# Stepwise replacements in a minibinder against a Corynebacterium helix-turn-helix transcriptional regulator

Target sequence: MQLHRALILETATDILREYGLADLTMRRLARQLGVAPGALYWHFSSKQALLGAIADTLIQGINHNEEDLETYCAALFTALCSLPSGAEITLAASASGTLEHDPSTHLSPAVWHYVLGAAMDHQAREEAAQRLGVDEPHNIDVIPGVRALLSTH

Starting binder sequence: PSPETREMARRLAPLGKIIRRRKAENGGSDSDELAKNPLTPEEEKEFDSLFDQIPDEVLDGIQ

This is the structural model for those sequences.
């Protein structure tokens, strides 16, 4: 079987959706793909590189030239929350400088950190609810907070 | 980590550098034929052995 970058990313994303970030290890990924570890490391030199590529895929569909920052932040929040640990992974990739379209270059630090924090808080509550077998009561609406931050300069 | 784990990680790191060097020598190609054989059989055996013995927490933190 040919080992393609896209297949690795697809398999890693499936592990994230089904089992979570803690269960996404380079060992599990190599075993699930049925490949020698060296072949995996040929495509991704580290778990960090793999996660950075996942983050790029997660946010690539957003209009990164969007001038309405409320619209941009709503789309970003939705994208970050669309994959378990998506916000955490994307923050790490931004910090490592590996994102092709880094939201931190489009937003002020205050707004960027707010959207990240909102997404991370939402995902943490969602994960806790799943572990406990209960419903999560509400989604977070980022627009009021973004609007407030944009109004104060 | 234990002294044994640190020694295994120290032995693994050079093999990772070999993979990166051989990828660069092939123009950074993602060709499946090159990806199947990034290491010699001897290097692959050592990589796989170390990979199997190192705990995930340490392995996932290796650059």
């Amino acid at each position: 079987m040919q080992l393609h970058r896209a297949l690795i990313l697809e398999t890693a994303t499936d592990i994230l959706r089904e089992y979570g970030l803690a269960d996404l290890t380079m060992r599990r990924l190599a075993r699930q793909l049925g490949v020698a570890p060296g072949a995996l490391y040929w495509h991704f030199s580290s778990k960090q590189a793999l996660l950075g590529a996942i983050a790029d895929t997660l946010i690539q569909g957003i209009n990164h030239n969007e001038e309405d920052l409320e619209t941009y932040c709503a789309a970003l929040f939705t994208a970050l929350c669309s994959l378990p640990s998506g916000a955490e992974i994307t923050l790490a990739a931004s910090a490592s400088g590996t994102l092709e379209h880094d939201p931190s270059t489009h937003l002020s630090p205050a707004v960027w950190h707010y959207v990240l924090g909102a997404a991370m808080d939402h995902q943490a509550r969602e994960e806790a609810a799943q572990r406990l077998g209960v419903d999560e009561p509400h989604n977070i609406d980022v627009i009021p907070g973004v609007r407030a931050l944009l109004s104060t300069h | 980590p234990s002294p044994e784990t640190r020694e295994m990680a120290r032995r693994l790191a050079p093999l990772g550098k070999i993979i990166r060097r051989r990828k660069a020598e092939n123009g950074g190609s993602d060709s499946d034929e090159l990806a199947k054989n990034p290491l010699t059989p001897e290097e692959e055996k050592e990589f796989d052995s170390l990979f199997d013995q190192i705990p995930d927490e340490v392995l996932d933190g290796i650059q």

All structures and effects on binding described here are computed predictions, not measurements.

## 1. D30->Q/D60->E

Binder loop residue D30 grazes target R5, W42 and H43, while D60, in helix 4, meets target T25, hydrogen-bonds to the M26 backbone and forms a salt bridge with K47. The replacements are predicted to destabilize the complex severely, leaving no reliable binding mode. Lost charge at 30 or excess length at 60 could be responsible.

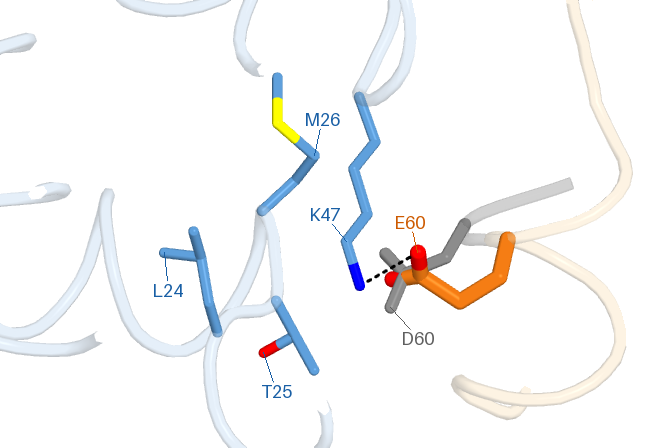
D60->E near target T25, M26 and K47, with the old side chain gray, the new one orange and target residues blue. The close-ups each come from a single predicted structure, whose polar contacts are dashed; the text goes by what most predictions agree on, which may be fewer bonds.

## 2. I54->M/L59->M

Binder loop residue I54 bonds through its backbone to target R27; L59, in helix 4, brushes R27 and Y41. The modelled interaction gets weaker. M54 keeps the bond and M59 engages target Y41, but binder D60 and Q63 lose their polar links to target K47 and Q48 side chains, perhaps outweighing that gain.

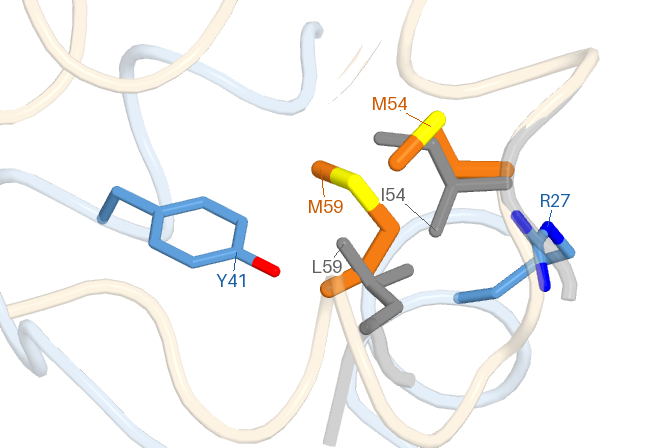
I54->M/L59->M with target R27 and Y41.

## 3. R20->Y/D32->E

Binder R20 (helix 1) rests against target S45, and D32 (helix 2) lies along target Q2, L3 and H4, bonding to the L3 backbone. Strong destabilization is predicted, and the binder cannot be placed with confidence. A rigid aromatic ring may fit poorly where arginine could bend, although this step cannot separate the replacements.

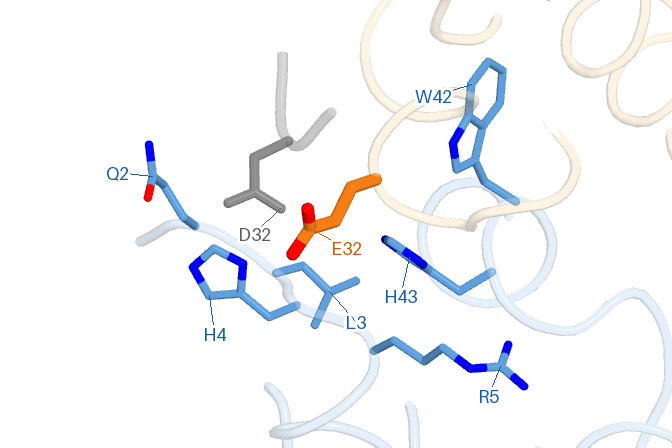
D32->E, superposed on the earlier pose, near target Q2, L3 and H4.

## 4. A35->M/K36->E

In binder helix 2, A35 sits against target W42 and H43, whereas K36 has no persistent partner. Predicted stability is essentially unchanged, and the starting design remains the incumbent. M35 retains only target W42, and E36 skims M1 and A39, so the extra bulk and reversed charge apparently add little.

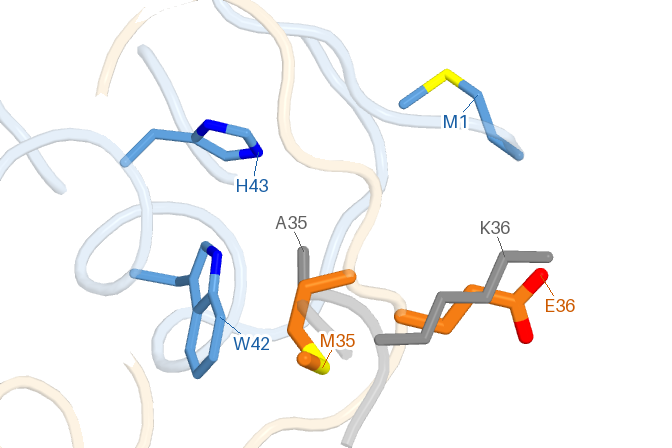
A35->M/K36->E with target M1, W42 and H43.

## 5. D32->E/D56->G

Binder D32 contacts the target's N-terminus, and D56, in helix 4, touches target T25 and pairs with R27. The modelled interaction holds about level, so the incumbent stays. Both new residues largely disengage, but binder R22, L39 and E44 reach target W42, G38 and A36, possibly compensating. This tolerance of E32 points toward Y20 as the problem in step 3.

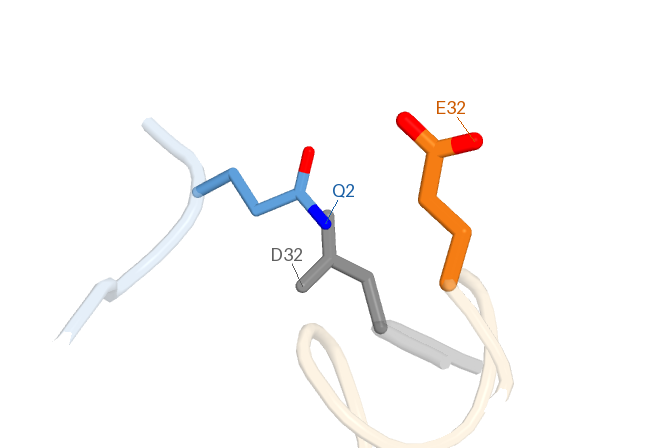
D32->E near target Q2, with the old binder superposed on the new pose.

## 6. D48->Q/F51->L

In binder helix 3, D48 grazes target P37, while F51 nestles among M26, R27, P37 and Y41 and bonds to R27 through its backbone. The pair is predicted to destabilize the complex greatly, and no dependable pose emerges. Leucine may underfill the space occupied by the flat phenyl ring, though Q48 could contribute.

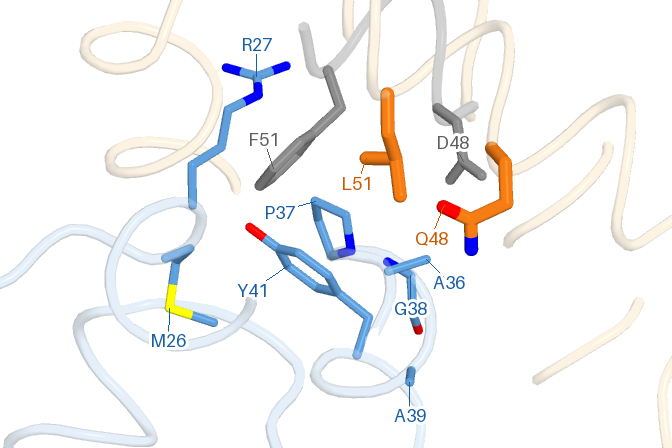
D48->Q/F51->L with target M26, R27, P37 and Y41.

## 7. I19->Y/D52->Q

Binder I19, in helix 1, lies against target Y41 and W42; D52, in helix 3, only brushes R27. The modelled interaction gets much weaker, with the binder's placement uncertain. Tyrosine plausibly crowds the target's aromatic rings, and removing an acid near target R27 may also cost something.

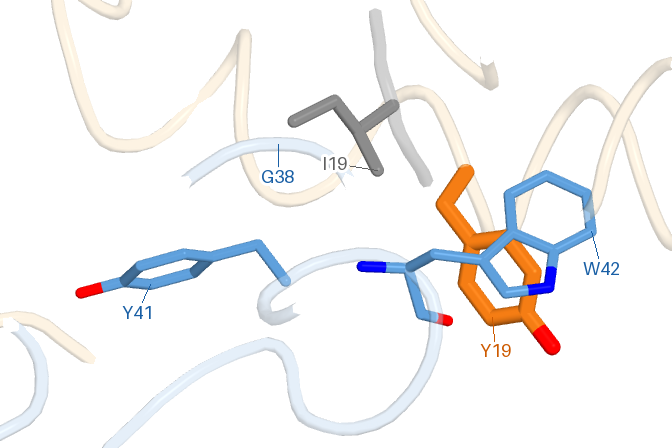
I19->Y with target G38, Y41 and W42.

## 8. D30->E/S31->D

Binder loop residues D30 and S31 make only glancing contact, the first with target R5, W42 and H43, the second with W42. These replacements are predicted to stabilize the complex, and the variant becomes the incumbent. E30 hydrogen-bonds to target H4 and the R5 backbone and touches H43, while D31 bonds to Q2. Added reach and negative charge probably suit this basic patch.

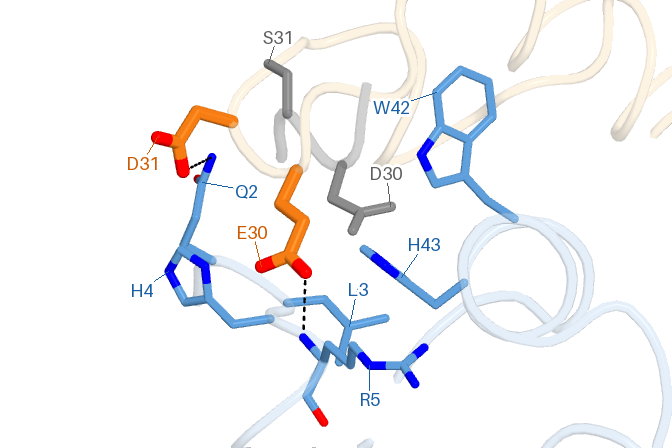
D30->E/S31->D with target Q2, H4, R5 and H43.

## 9. E30->R/L59->I

Binder E30 engages target H4, R5 and H43, and L59 lightly touches R27 and Y41. The modelled interaction weakens sharply, yielding no trustworthy arrangement. Repulsion between binder R30 and target R5 is a likely cause, although β-branched isoleucine may also strain helix 4.

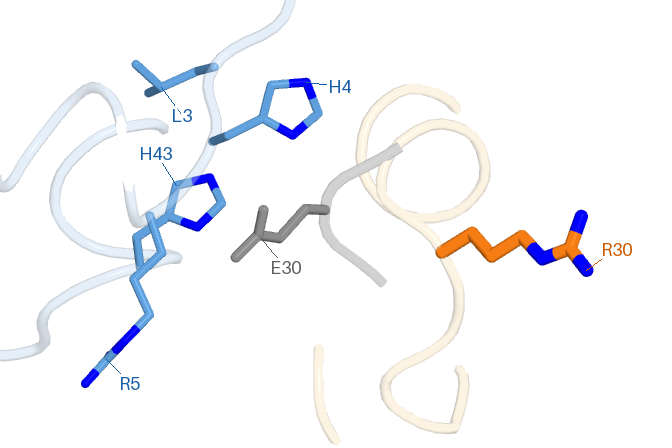
E30->R, superposed on the earlier pose, near target H4, R5 and H43.

## 10. R22->I/L34->I

Target W42 is brushed by binder R22 (helix 1) and more firmly contacted by L34 (helix 2). A large destabilization is predicted. The binder shifts: I22 reaches target Y41 and W42, but I34 merely grazes H43 and binder I19 leaves W42. The new hydrophobic contact seems a poor substitute for the original fit around the tryptophan.

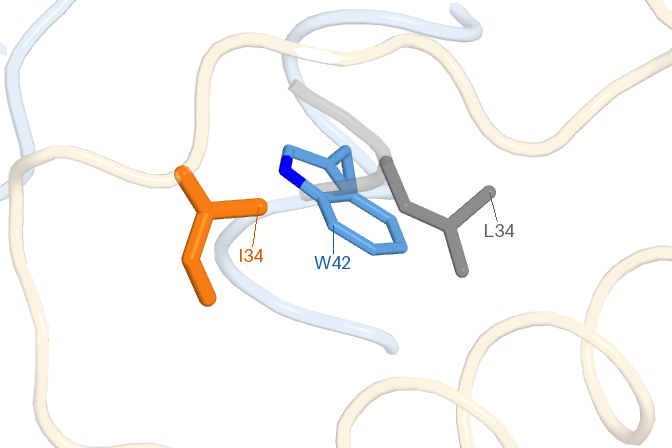
L34->I near target W42, with the old binder superposed on the new pose.

## 11. P38->V/I54->L

Binder loop residue P38 covers target G38 and W42, and I54 bonds through its backbone to R27. The modelled interaction gets stronger, making this variant the incumbent. V38 and L54 keep the same partners, so their own contacts do not explain the gain. Subtle loop adjustment might: the binder S29 backbone now bonds to target W42, and E30 trades its bonds to target H4 and the R5 backbone for an R5 salt bridge and an H43 hydrogen bond.

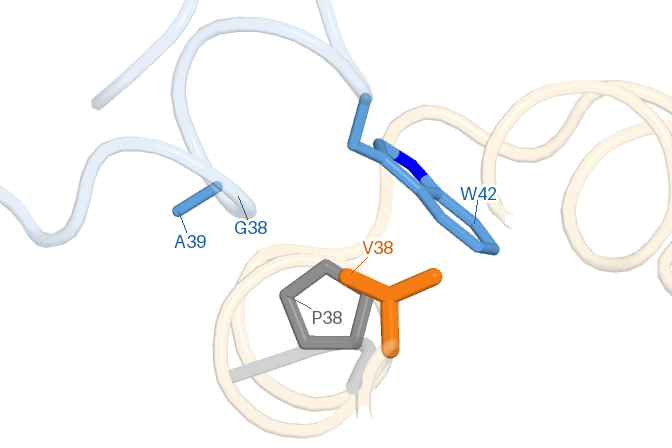
P38->V with target G38, A39 and W42.

## 12. K23->L/S29->A

Binder K23, in helix 1, lies along target W42 and hydrogen-bonds to its backbone; loop residue S29 also bonds to W42, through its own backbone. Predicted stability falls steeply. L23 still touches the tryptophan but has no amine to donate a bond, A29 nearly loses contact, and binder E30 releases its bonds to target R5 and H43. These polar links appear to work together.

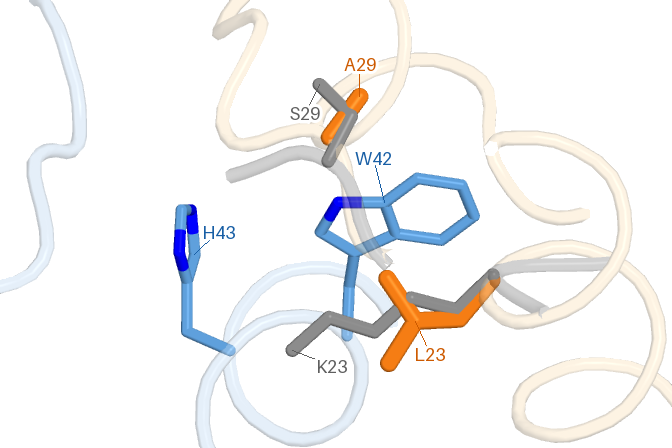
K23->L/S29->A with target W42 and H43.

## 13. L39->P/F51->Y

Binder loop residue L39 skims target G38, while F51 sits among R27, A30, P37 and Y41. The replacements are predicted to destabilize the complex heavily, and no credible pose remains. The added hydroxyl may lack room or a partner, which with step 6 suggests a close fit at 51. Proline could instead distort the loop.

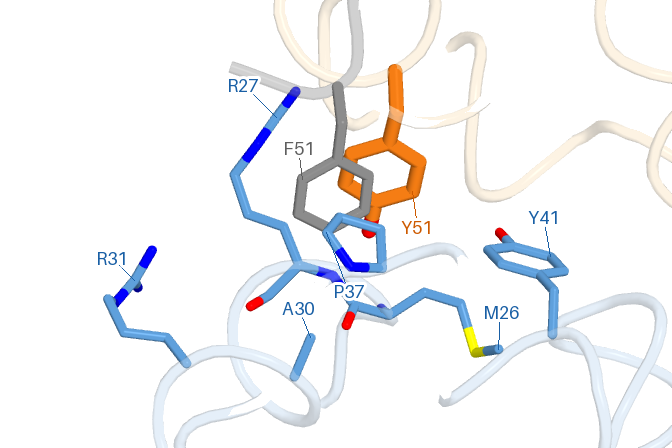
F51->Y with target R27, A30, P37 and Y41.

## 14. G16->L/L39->F

Binder G16, in helix 1, has no lasting target contact, and L39 only grazes target G38. Stabilization is predicted, and the variant takes over as incumbent. L16 reaches target Y41, and F39 settles over G38, whose lack of a side chain leaves room for a ring. Wider nonpolar coverage probably helps, as may new bonds from the binder D52 backbone to target R27 and from binder D60 to target K47.

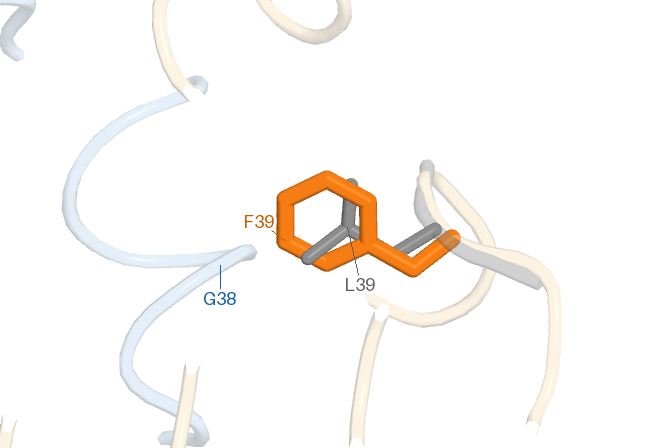
L39->F with target G38.

## 15. I19->S/L54->D

Binder I19 contacts target Y41 and W42, and L54 bonds through its backbone to R27. The modelled interaction becomes far weaker. S19 scarcely reaches the rings; D54 keeps its backbone bond, but binder D52 loses its own to target R27. With step 7, this suggests that 19 needs a medium-sized hydrophobic side chain, though the charge at 54 may also hurt.

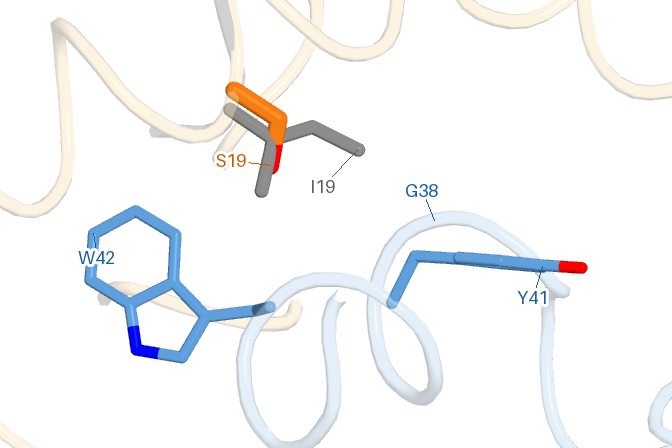
I19->S with target G38, Y41 and W42.

## 16. E30->D/D32->A

Binder E30 pairs with target R5 and bonds to H43; D32 touches L3 and H4 and bonds to H43 and the L3 backbone. No appreciable change in stability is predicted, and the incumbent is retained. D30 preserves the salt bridge, while A32 just rests against target Q2. Charge at 30 therefore seems more important here than length.

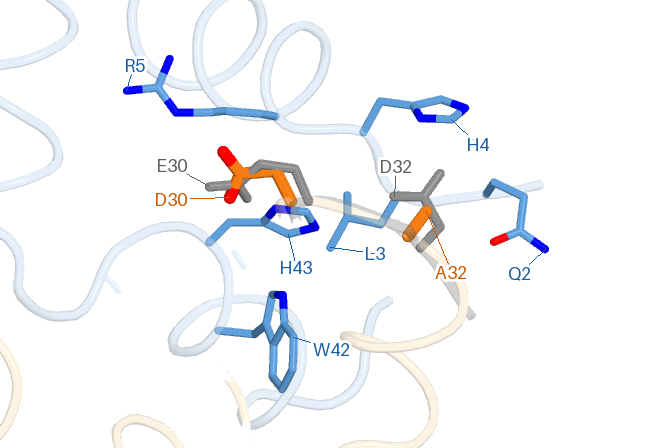
E30->D/D32->A with target Q2, R5 and H43.

## 17. D32->E/G61->S

Binder D32 engages target L3, H4 and H43, and G61, in helix 4, brushes Q48. The modelled interaction stays about as strong, leaving the incumbent in place. E32 reproduces the aspartate's contacts and S61 remains peripheral, consistent with both positions tolerating modest changes.

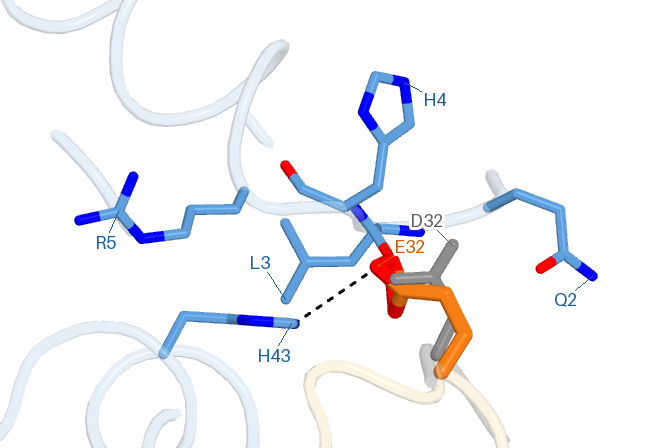
D32->E with target L3, H4 and H43.

## Final design and the target's preferences

The best design, from step 14, carries G16->L/D30->E/S31->D/P38->V/L39->F/I54->L and is predicted to form a far more stable complex than the start, with a confidently modelled interface.

Final binder sequence: PSPETREMARRLAPLLKIIRRRKAENGGSEDDELAKNVFTPEEEKEFDSLFDQLPDEVLDGIQ

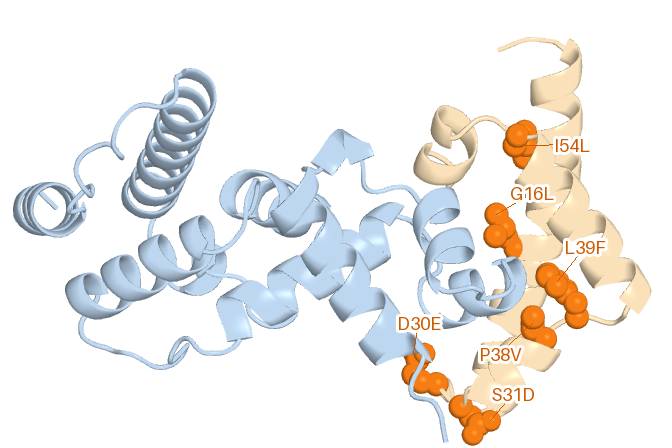
The final complex, with the target pale blue, the binder pale orange and replaced side chains as orange spheres.

The predictions favor close nonpolar coverage of target P37, G38, Y41 and W42. Binder L16, I19, L34, A35, V38 and F47 supply mostly medium-sized hydrophobic surfaces, with larger phenyl rings at 39 and 51 as well as 47. Around this core, they favor a hydrogen-bond donor at binder 23 for the target W42 backbone and an acid at 30 for target R5. Binder D60 pairs with target K47, and backbone groups at 51, 52 and 54 hold target R27, whose salt bridge with binder D56 appears dispensable. Binder positions 32, 35, 36 and 61 accept the replacements tried in at least one setting.

Because replacements come in pairs, individual blame remains an inference. The predictions nevertheless argue against changing the size of I19, altering F51 or L34, removing the K23 amine, placing tyrosine at 20, or giving position 30 a neutral or positive side chain.